# Editing an antibody Fv against the sporulation protein YqfC

The starting design is an antibody Fv that sits across the strands and adjoining loops of YqfC, a sporulation protein from Clostridia, using all three CDRs of both its heavy chain (HC) and its light chain (LC). Every structure and binding effect here, however plausible, is computed rather than measured.

Target sequence: MLKDWIQETQVLPEEIIQDIPVLYVLGQKEIKIMNYKKILHYSPEEMVLLLNANRLIVSGEALNIDYFNEDEICIRGHVISITYQSG

Starting design: VH: QVQLVQSGAEVKKPGSSVKVSCKASGGSFDQYSYSWVRQAPGQGLEYLGWILPEFGAEKYNEKFKGRVTITADKSTSTAYMELSSLRSEDTAVYYCARRDRGYSYSGKSNNYWGQGTMVTVSS VL: DVVMTQSPLSLPVTLGQPASISCRSSQSVQSPYGTNYVYWFQQRPGQSPRRLIYKASIRDSGVPDRFSGSGSGTDFTLKISRVEAEDVGVYYCMQQLHSQRTFGQGTKLEIK

The two are predicted to dock like this:
Amino acid sequence: MLKDWIQETQVLPEEIIQDIPVLYVLGQKEIKIMNYKKILHYSPEEMVLLLNANRLIVSGEALNIDYFNEDEICIRGHVISITYQSG
Amino acid sequence: QVQLVQSGAEVKKPGSSVKVSCKASGGSFDQYSYSWVRQAPGQGLEYLGWILPEFGAEKYNEKFKGRVTITADKSTSTAYMELSSLRSEDTAVYYCARRDRGYSYSGKSNNYWGQGTMVTVSS
Amino acid sequence: DVVMTQSPLSLPVTLGQPASISCRSSQSVQSPYGTNYVYWFQQRPGQSPRRLIYKASIRDSGVPDRFSGSGSGTDFTLKISRVEAEDVGVYYCMQQLHSQRTFGQGTKLEIK
Repeated sequence: MLKDWIQETQVLPEEIIQDIPVLYVLGQKEIKIMNYKKILHYSPEEMVLLLNANRLIVSGEALNIDYFNEDEICIRGHVISITYQSG
Repeated sequence: QVQLVQSGAEVKKPGSSVKVSCKASGGSFDQYSYSWVRQAPGQGLEYLGWILPEFGAEKYNEKFKGRVTITADKSTSTAYMELSSLRSEDTAVYYCARRDRGYSYSGKSNNYWGQGTMVTVSS
Repeated sequence: DVVMTQSPLSLPVTLGQPASISCRSSQSVQSPYGTNYVYWFQQRPGQSPRRLIYKASIRDSGVPDRFSGSGSGTDFTLKISRVEAEDVGVYYCMQQLHSQRTFGQGTKLEIK
């Protein structure tokens, strides 16, 4: 997985990685978003997150929040598109 | 200076339902998640589920398989937990808790608990 | 579900002495970037739980610095450097990285 490779090689300092929004995508079934700022919108068809300077739009079907904590959110369902939108 | 005030103690018969309220004061209600946790007498903590009132998103502990319903009323700043088909094993103190929705930074992460609501299930 | 196993379940301690509580998870609760989503709660007799530590090692506001958390991956520890009378109660660990939030069984701290 890309995240494991990045940590293993230490290409980016941990402090910088923790500031950068990071997506982990498992096929079309699951997306984890790290270092998001705020949930702007949620429905089974669309989730919108505020990132550092951009919005992330996840569109799909039967989307749900599987869990979240201070730093990350896990969305499950049938993901159709993932779009960055400049704020 | 958030306070979570829960409804009073209840005595219920097996097979009935109970609905516990948790009223939040001091700040926006719907910007936060609310969780429900219970504690049987002399036992540990058991997680029931959570709700994000702003969006109506919710998640339940599968152990309760359709017996628990968590809702919120934004107009009264109140979260609710309803447990149906009550059994004697459901006798417990029920707590609500609020935390910040993983949103960035004041440099703090906060966690607030209600005072608890004793629910006794007996014939 | 991720099982959180605490040790010991009963911890009698002499006033002023250190105390240590272990928590082990059945799966890693560490994120890809090294953050451990383990939380410690204190429940004093007759009171609601109170969070002491979040993200394994960060003290909540108003928590005395005699409380410290450490560990990574699957093994975590809460330490009290010098136990005071007000520390009597039950201590719980919890994880918040996987689908269902889960608590440990609790550790009852008592003064000998």

Numbering runs sequentially along each chain, without an antibody scheme. The HC gathers around target Phe68 and reaches across to the strand running from Ile39 to Tyr42. On the LC, CDR-L1 lies against target Val22, Tyr24 and Met34. Polar side chains from both chains meet target Asp66 and the acidic turn formed by Asn69, Glu70 and Asp71.

In each round a script makes an edit to the parent sequence, meaning the best design so far.

## Round 1: LC p.Tyr33Glu

Under LC p.Tyr33Glu, predicted affinity moves sharply downward, and the parent sequence stands. LC Tyr33, in CDR-L1, rests against target Ile17, Val22 and Met34. The variant cannot be placed reliably, so its contacts are unknown, but burying a carboxylate among these nonpolar side chains would probably cost it its hydration and return little.

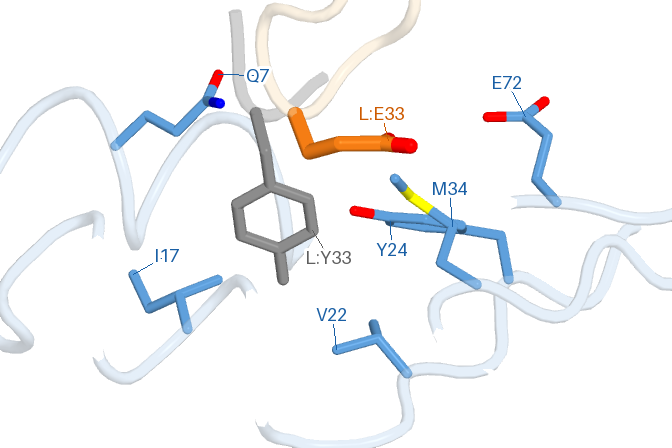
LC p.Tyr33Glu laid onto the parent pose near target Ile17, Val22 and Met34, with the old side chain gray, the new one orange and target residues blue. In every panel, a dashed line is a polar contact in that particular model; the discussion ignores those that don't recur across predictions.

## Round 2: LC p.His98Ile

Predicted binding by the LC p.His98Ile variant trails far behind that of the parent sequence, and the edit is dropped. LC His98, in CDR-L3, only grazes target Tyr67, and the variant has no dependable binding mode. So slight a contact does not explain the loss; a β-branched residue may disturb the shape of the loop.

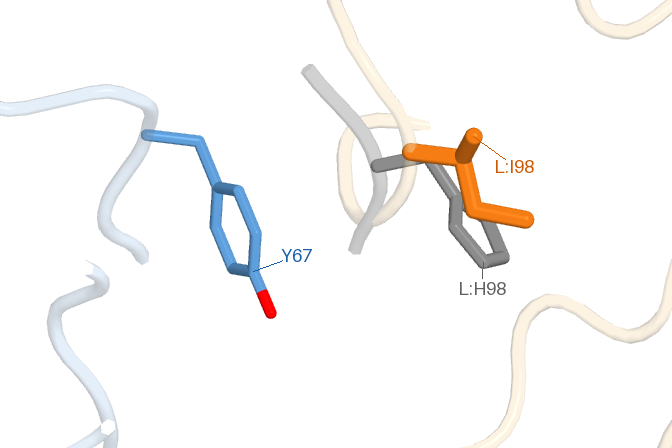
LC p.His98Ile superposed on the parent pose beside target Tyr67.

## Round 3: LC p.Tyr39Phe

When LC p.Tyr39Phe is modeled, the complex is strongly destabilized, so tyrosine stays. LC Tyr39, in CDR-L1, lies against target Glu70 and hydrogen-bonds to it. Phenylalanine lacks only the hydroxyl, which points to that bond as important, although the variant's placement is too uncertain to confirm it.

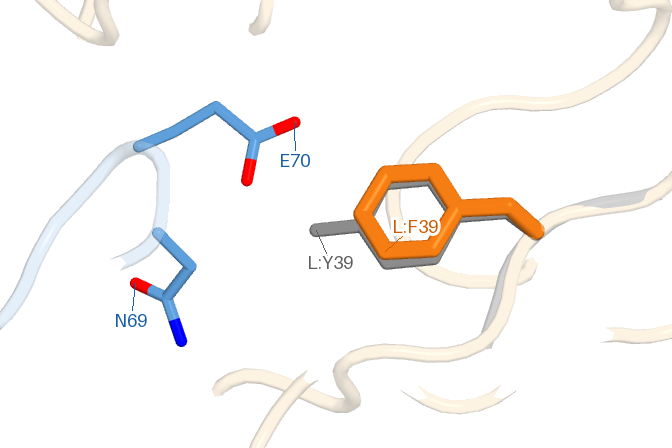
LC p.Tyr39Phe in the parent pose, with target Asn69 and Glu70.

## Round 4: LC p.Lys55His

For the LC p.Lys55His variant, predicted affinity falls steeply relative to the parent sequence, which is retained. LC Lys55, in CDR-L2, runs alongside target Glu70 and forms a salt bridge with Asp71. No trustworthy pose emerges for the variant, but histidine is shorter and mostly neutral, so it probably cannot maintain that pairing.

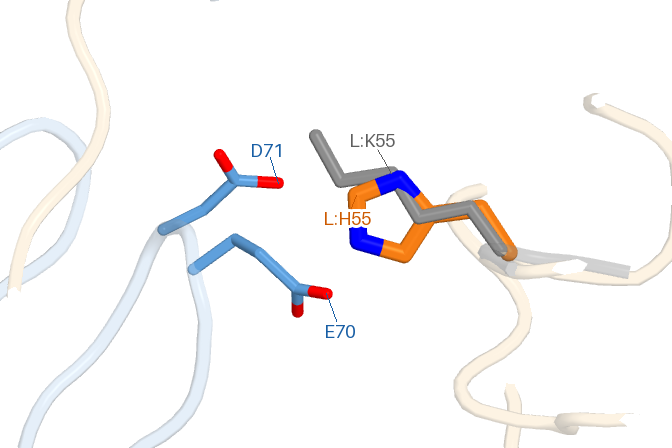
LC p.Lys55His overlaid on the parent pose by target Glu70 and Asp71.

## Round 5: HC p.Ala57Leu

Under HC p.Ala57Leu, computed affinity drops a long way, and the edit is discarded. The methyl group of HC Ala57, in CDR-H2, sits against target Tyr42. Leucine may be too large for that space, though the variant gives no reliable structure in which to check for crowding.

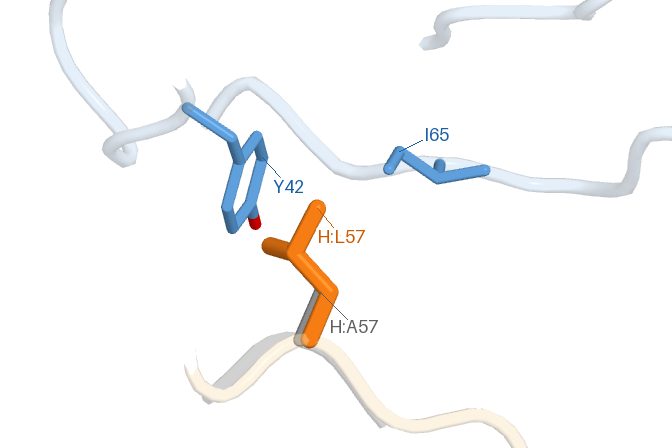
HC p.Ala57Leu placed in the parent pose near target Tyr42 and Ile65.

## Round 6: HC p.Ser33Ala

Predicted binding by the HC p.Ser33Ala variant surpasses that of the parent sequence, and the edit is carried forward. This CDR-H1 position touches target Phe68 both before and after. Removing the hydroxyl plausibly gives the ring a more nonpolar neighbor to go with HC Trp50 and Leu52.

The target's N-terminus also engages CDR-L1: LC Gln30 meets target Met1, LC Pro32 makes a main-chain hydrogen bond with target Leu2, and LC Tyr33 touches target Lys3. These distant changes may contribute too.

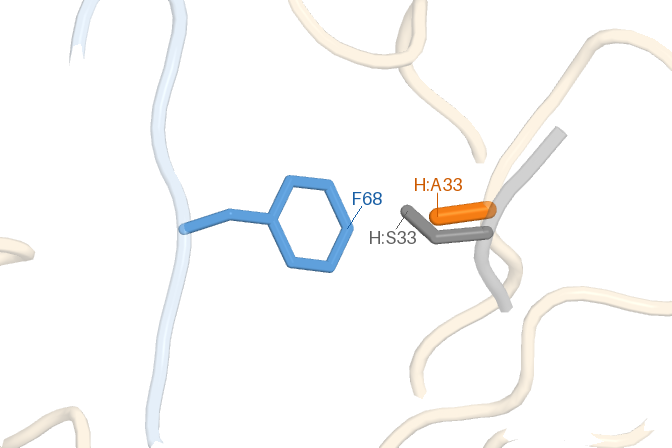
HC p.Ser33Ala beside target Phe68.

## Round 7: LC p.Lys55Tyr

When LC p.Lys55Tyr is modeled, the complex is greatly destabilized, and lysine is kept. In the parent sequence, LC Lys55 now lies against both target Glu70 and Asp71, still pairing with the latter. The tyrosine variant cannot be positioned with confidence. With two different rings faring badly here, the acidic turn seems to need a positive charge on a flexible arm.

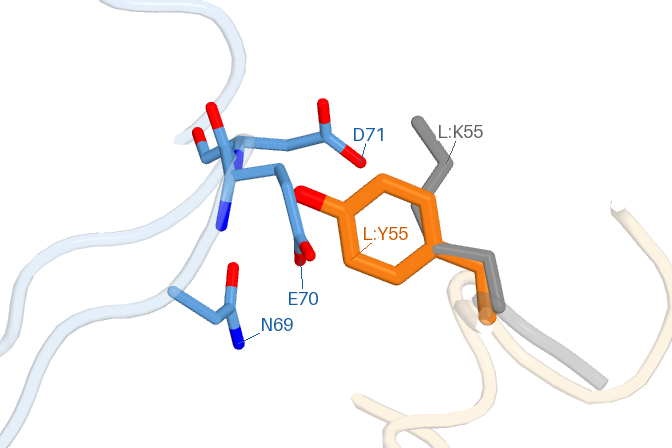
LC p.Lys55Tyr laid onto the parent pose at target Asn69, Glu70 and Asp71.

## Round 8: LC p.Leu97Tyr

For the LC p.Leu97Tyr variant, predicted affinity stays about level, so the parent sequence is unchanged. LC Leu97, in CDR-L3, leans on target Tyr67 and hydrogen-bonds to it through its own backbone. Tyrosine contacts target Glu72 instead, while LC Gln30 loses target Met1. The gains and losses appear to balance.

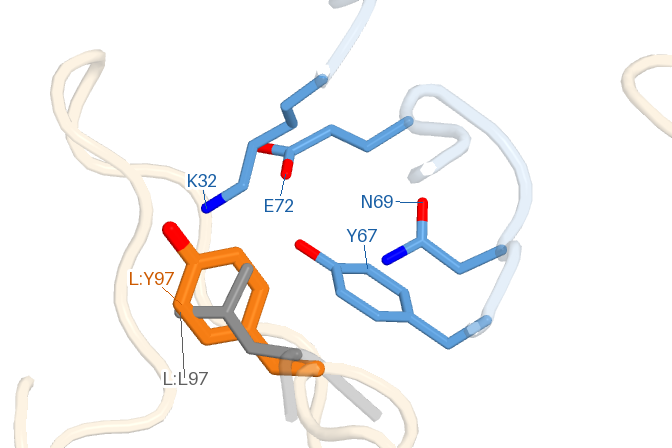
LC p.Leu97Tyr with target Lys32, Tyr67, Asn69 and Glu72.

## Round 9: HC p.Leu52Met

Under HC p.Leu52Met, expected affinity hardly moves, and leucine remains. HC Leu52, in CDR-H2, touches target Phe68. Methionine keeps that contact and extends to target Ile39 and Ile65, while LC Lys55 loses its packing against target Asp71. The wider reach brings no clear benefit, perhaps because a more flexible side chain costs more to hold still.

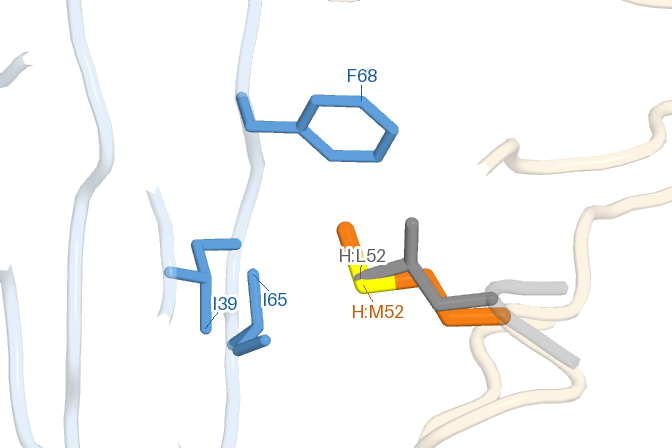
HC p.Leu52Met among target Ile39, Ile65 and Phe68.

## Round 10: LC p.Tyr37Glu

Computed binding by the LC p.Tyr37Glu variant falls far short of that of the parent sequence, and the edit is set aside. LC Tyr37, in CDR-L1, covers target Asn69 and Asp71 and hydrogen-bonds to Asp71. The variant's pose is unresolved. Losing the ring and its hydroxyl is a likely cause, possibly compounded by repulsion from the acidic turn.

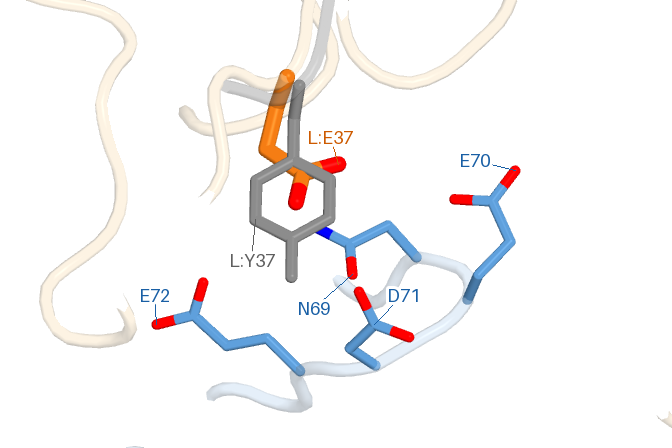
LC p.Tyr37Glu superposed on the parent pose along target Asn69 to Glu72.

## Round 11: LC p.Pro32Ile

When LC p.Pro32Ile is modeled, the complex is stabilized, and the edit joins HC p.Ser33Ala in the parent sequence. LC Pro32, in CDR-L1, touches target Met34 and bonds to the backbone of target Leu2; isoleucine settles against target Tyr24 instead. The LC contacts with target Met1 and Lys3 disappear, and HC Lys59 gains a hydrogen bond to the backbone of target Asp66.

A branched hydrocarbon against an aromatic ring may be worth more than the N-terminal contacts, which appear dispensable. Removing proline could also let the loop adjust.

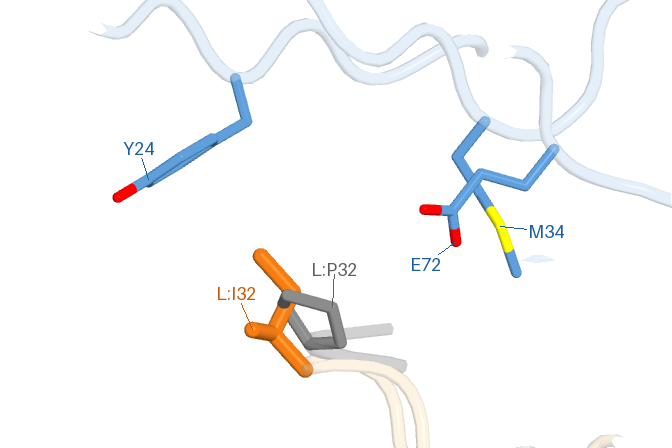
LC p.Pro32Ile near target Tyr24, Met34 and Glu72.

## Round 12: LC p.Tyr33Leu

For the LC p.Tyr33Leu variant, predicted affinity rises, and this becomes the parent sequence. Leucine gives up the tyrosine's contact with target Ile17 but keeps Val22 and Met34, and neighboring LC Ile32 now reaches target Met34 as well. Taken with the glutamate result, this suggests that the patch needs a nonpolar partner but not a ring. Leucine is tried only beside LC Ile32, so its benefit may depend on that neighbor.

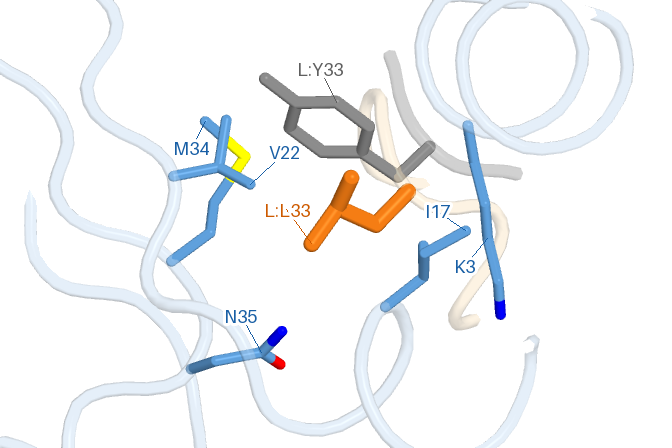
LC p.Tyr33Leu near target Ile17, Val22 and Met34.

## Round 13: LC p.Tyr37Arg

Under LC p.Tyr37Arg, predicted affinity moves steeply downward, and tyrosine is retained. Arginine gives up the tyrosine's packing and hydrogen bond at target Asp71 for salt bridges with Asp71 and Glu72, and adds a hydrogen bond to Asn69. LC Gln96 also gains a bond to the backbone of target Phe68. However, HC Lys59 loses its bond to the backbone of target Asp66, HC Arg99 leaves target Asn69, and LC Ile32 leaves target Met34.

The new charge pairs may not repay their desolvation and the disturbance elsewhere. Since both charges fare badly here, the fit of the neutral tyrosine is probably what counts.

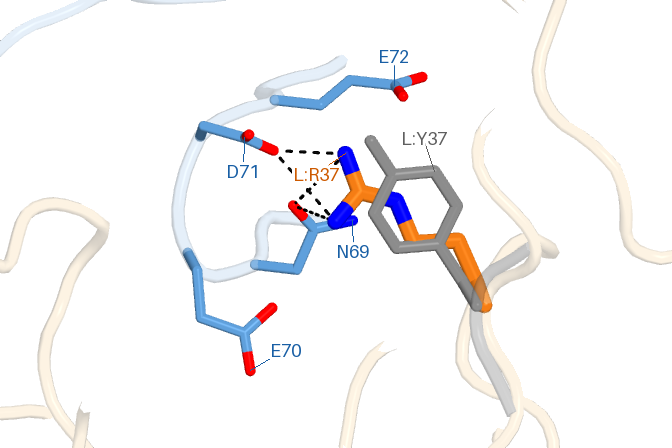
LC p.Tyr37Arg along target Asn69 to Glu72, with the parent binder laid onto the variant's pose.

## Round 14: HC p.Arg99Gly

Predicted binding by the HC p.Arg99Gly variant resembles that of the parent sequence, and the edit is not adopted. By now HC Arg99, in CDR-H3, touches target Asn69 but lacks its initial salt bridge with Glu70. Glycine makes no lasting contact, while LC Gln30 regains target Met1. The arginine apparently contributes little in this background.

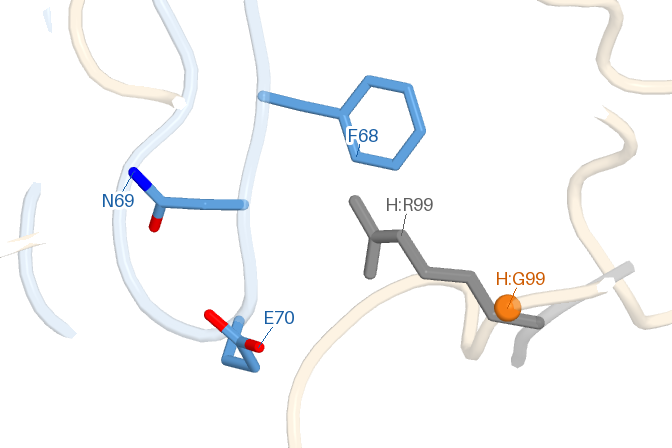
HC p.Arg99Gly with target Phe68, Asn69 and Glu70.

## Round 15: LC p.Arg101Phe

When LC p.Arg101Phe is modeled, the stability of the complex is essentially unaffected, and the parent sequence stands. LC Arg101, in CDR-L3, hydrogen-bonds to the backbone of target Phe68, whereas phenylalanine rests on target Tyr67. Hydrogen bonds form between HC Arg101 and the backbone of target Ile39, and between the LC Leu97 backbone and target Tyr67, while HC Arg99 loses target Asn69. It looks like an even exchange.

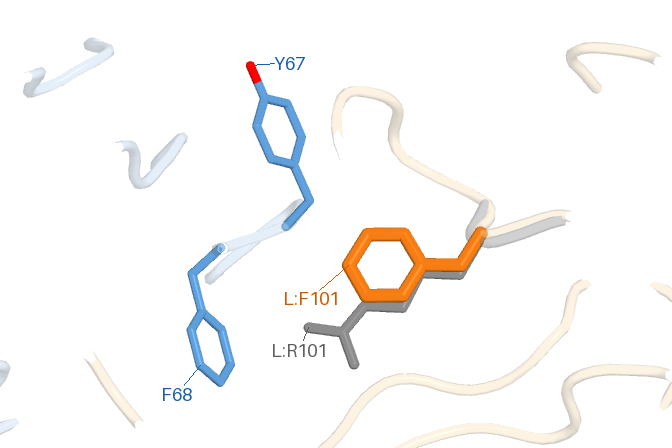
LC p.Arg101Phe beside target Tyr67 and Phe68.

## The design with HC p.Ser33Ala, LC p.Pro32Ile and LC p.Tyr33Leu

The best design carries these three edits. It is predicted to bind far better than the starting design, and its interface is modeled with confidence.

Final design: VH: QVQLVQSGAEVKKPGSSVKVSCKASGGSFDQYAYSWVRQAPGQGLEYLGWILPEFGAEKYNEKFKGRVTITADKSTSTAYMELSSLRSEDTAVYYCARRDRGYSYSGKSNNYWGQGTMVTVSS VL: DVVMTQSPLSLPVTLGQPASISCRSSQSVQSILGTNYVYWFQQRPGQSPRRLIYKASIRDSGVPDRFSGSGSGTDFTLKISRVEAEDVGVYYCMQQLHSQRTFGQGTKLEIK

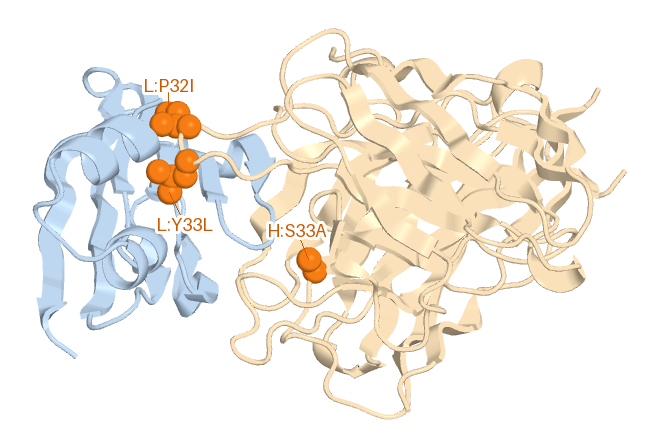
The whole final complex, with the target pale blue, the binder pale orange and the side chains that differ from the start as orange spheres.

## What YqfC wants from a binder

The predictions favor modestly sized nonpolar side chains on two patches. Isoleucine and leucine at LC 32 and 33 suit the surface formed by target Val22, Tyr24 and Met34. Alanine at HC 33 suits target Phe68, alongside HC Trp50 and either leucine or methionine at HC 52.

At the target's acidic turn, they favor keeping specific polar partners: LC Tyr39 with its hydroxyl for Glu70, LC Tyr37 for Asn69 and Asp71, and the positive LC Lys55 for Asp71. HC Trp50 and Phe55 persist in the interface, as do HC Lys59 and LC Ser99 at target Asp66, but their importance is untested. LC 97, LC 101 and HC 99 each tolerate the one replacement tried.

The modeled results argue against glutamate at LC 33, either charge at LC 37, phenylalanine at LC 39, rings at LC 55, leucine's bulk at HC 57 and isoleucine at LC 98. Overall, they favor refining the hydrophobic fit while preserving the LC tyrosines and lysine that hold the acidic turn.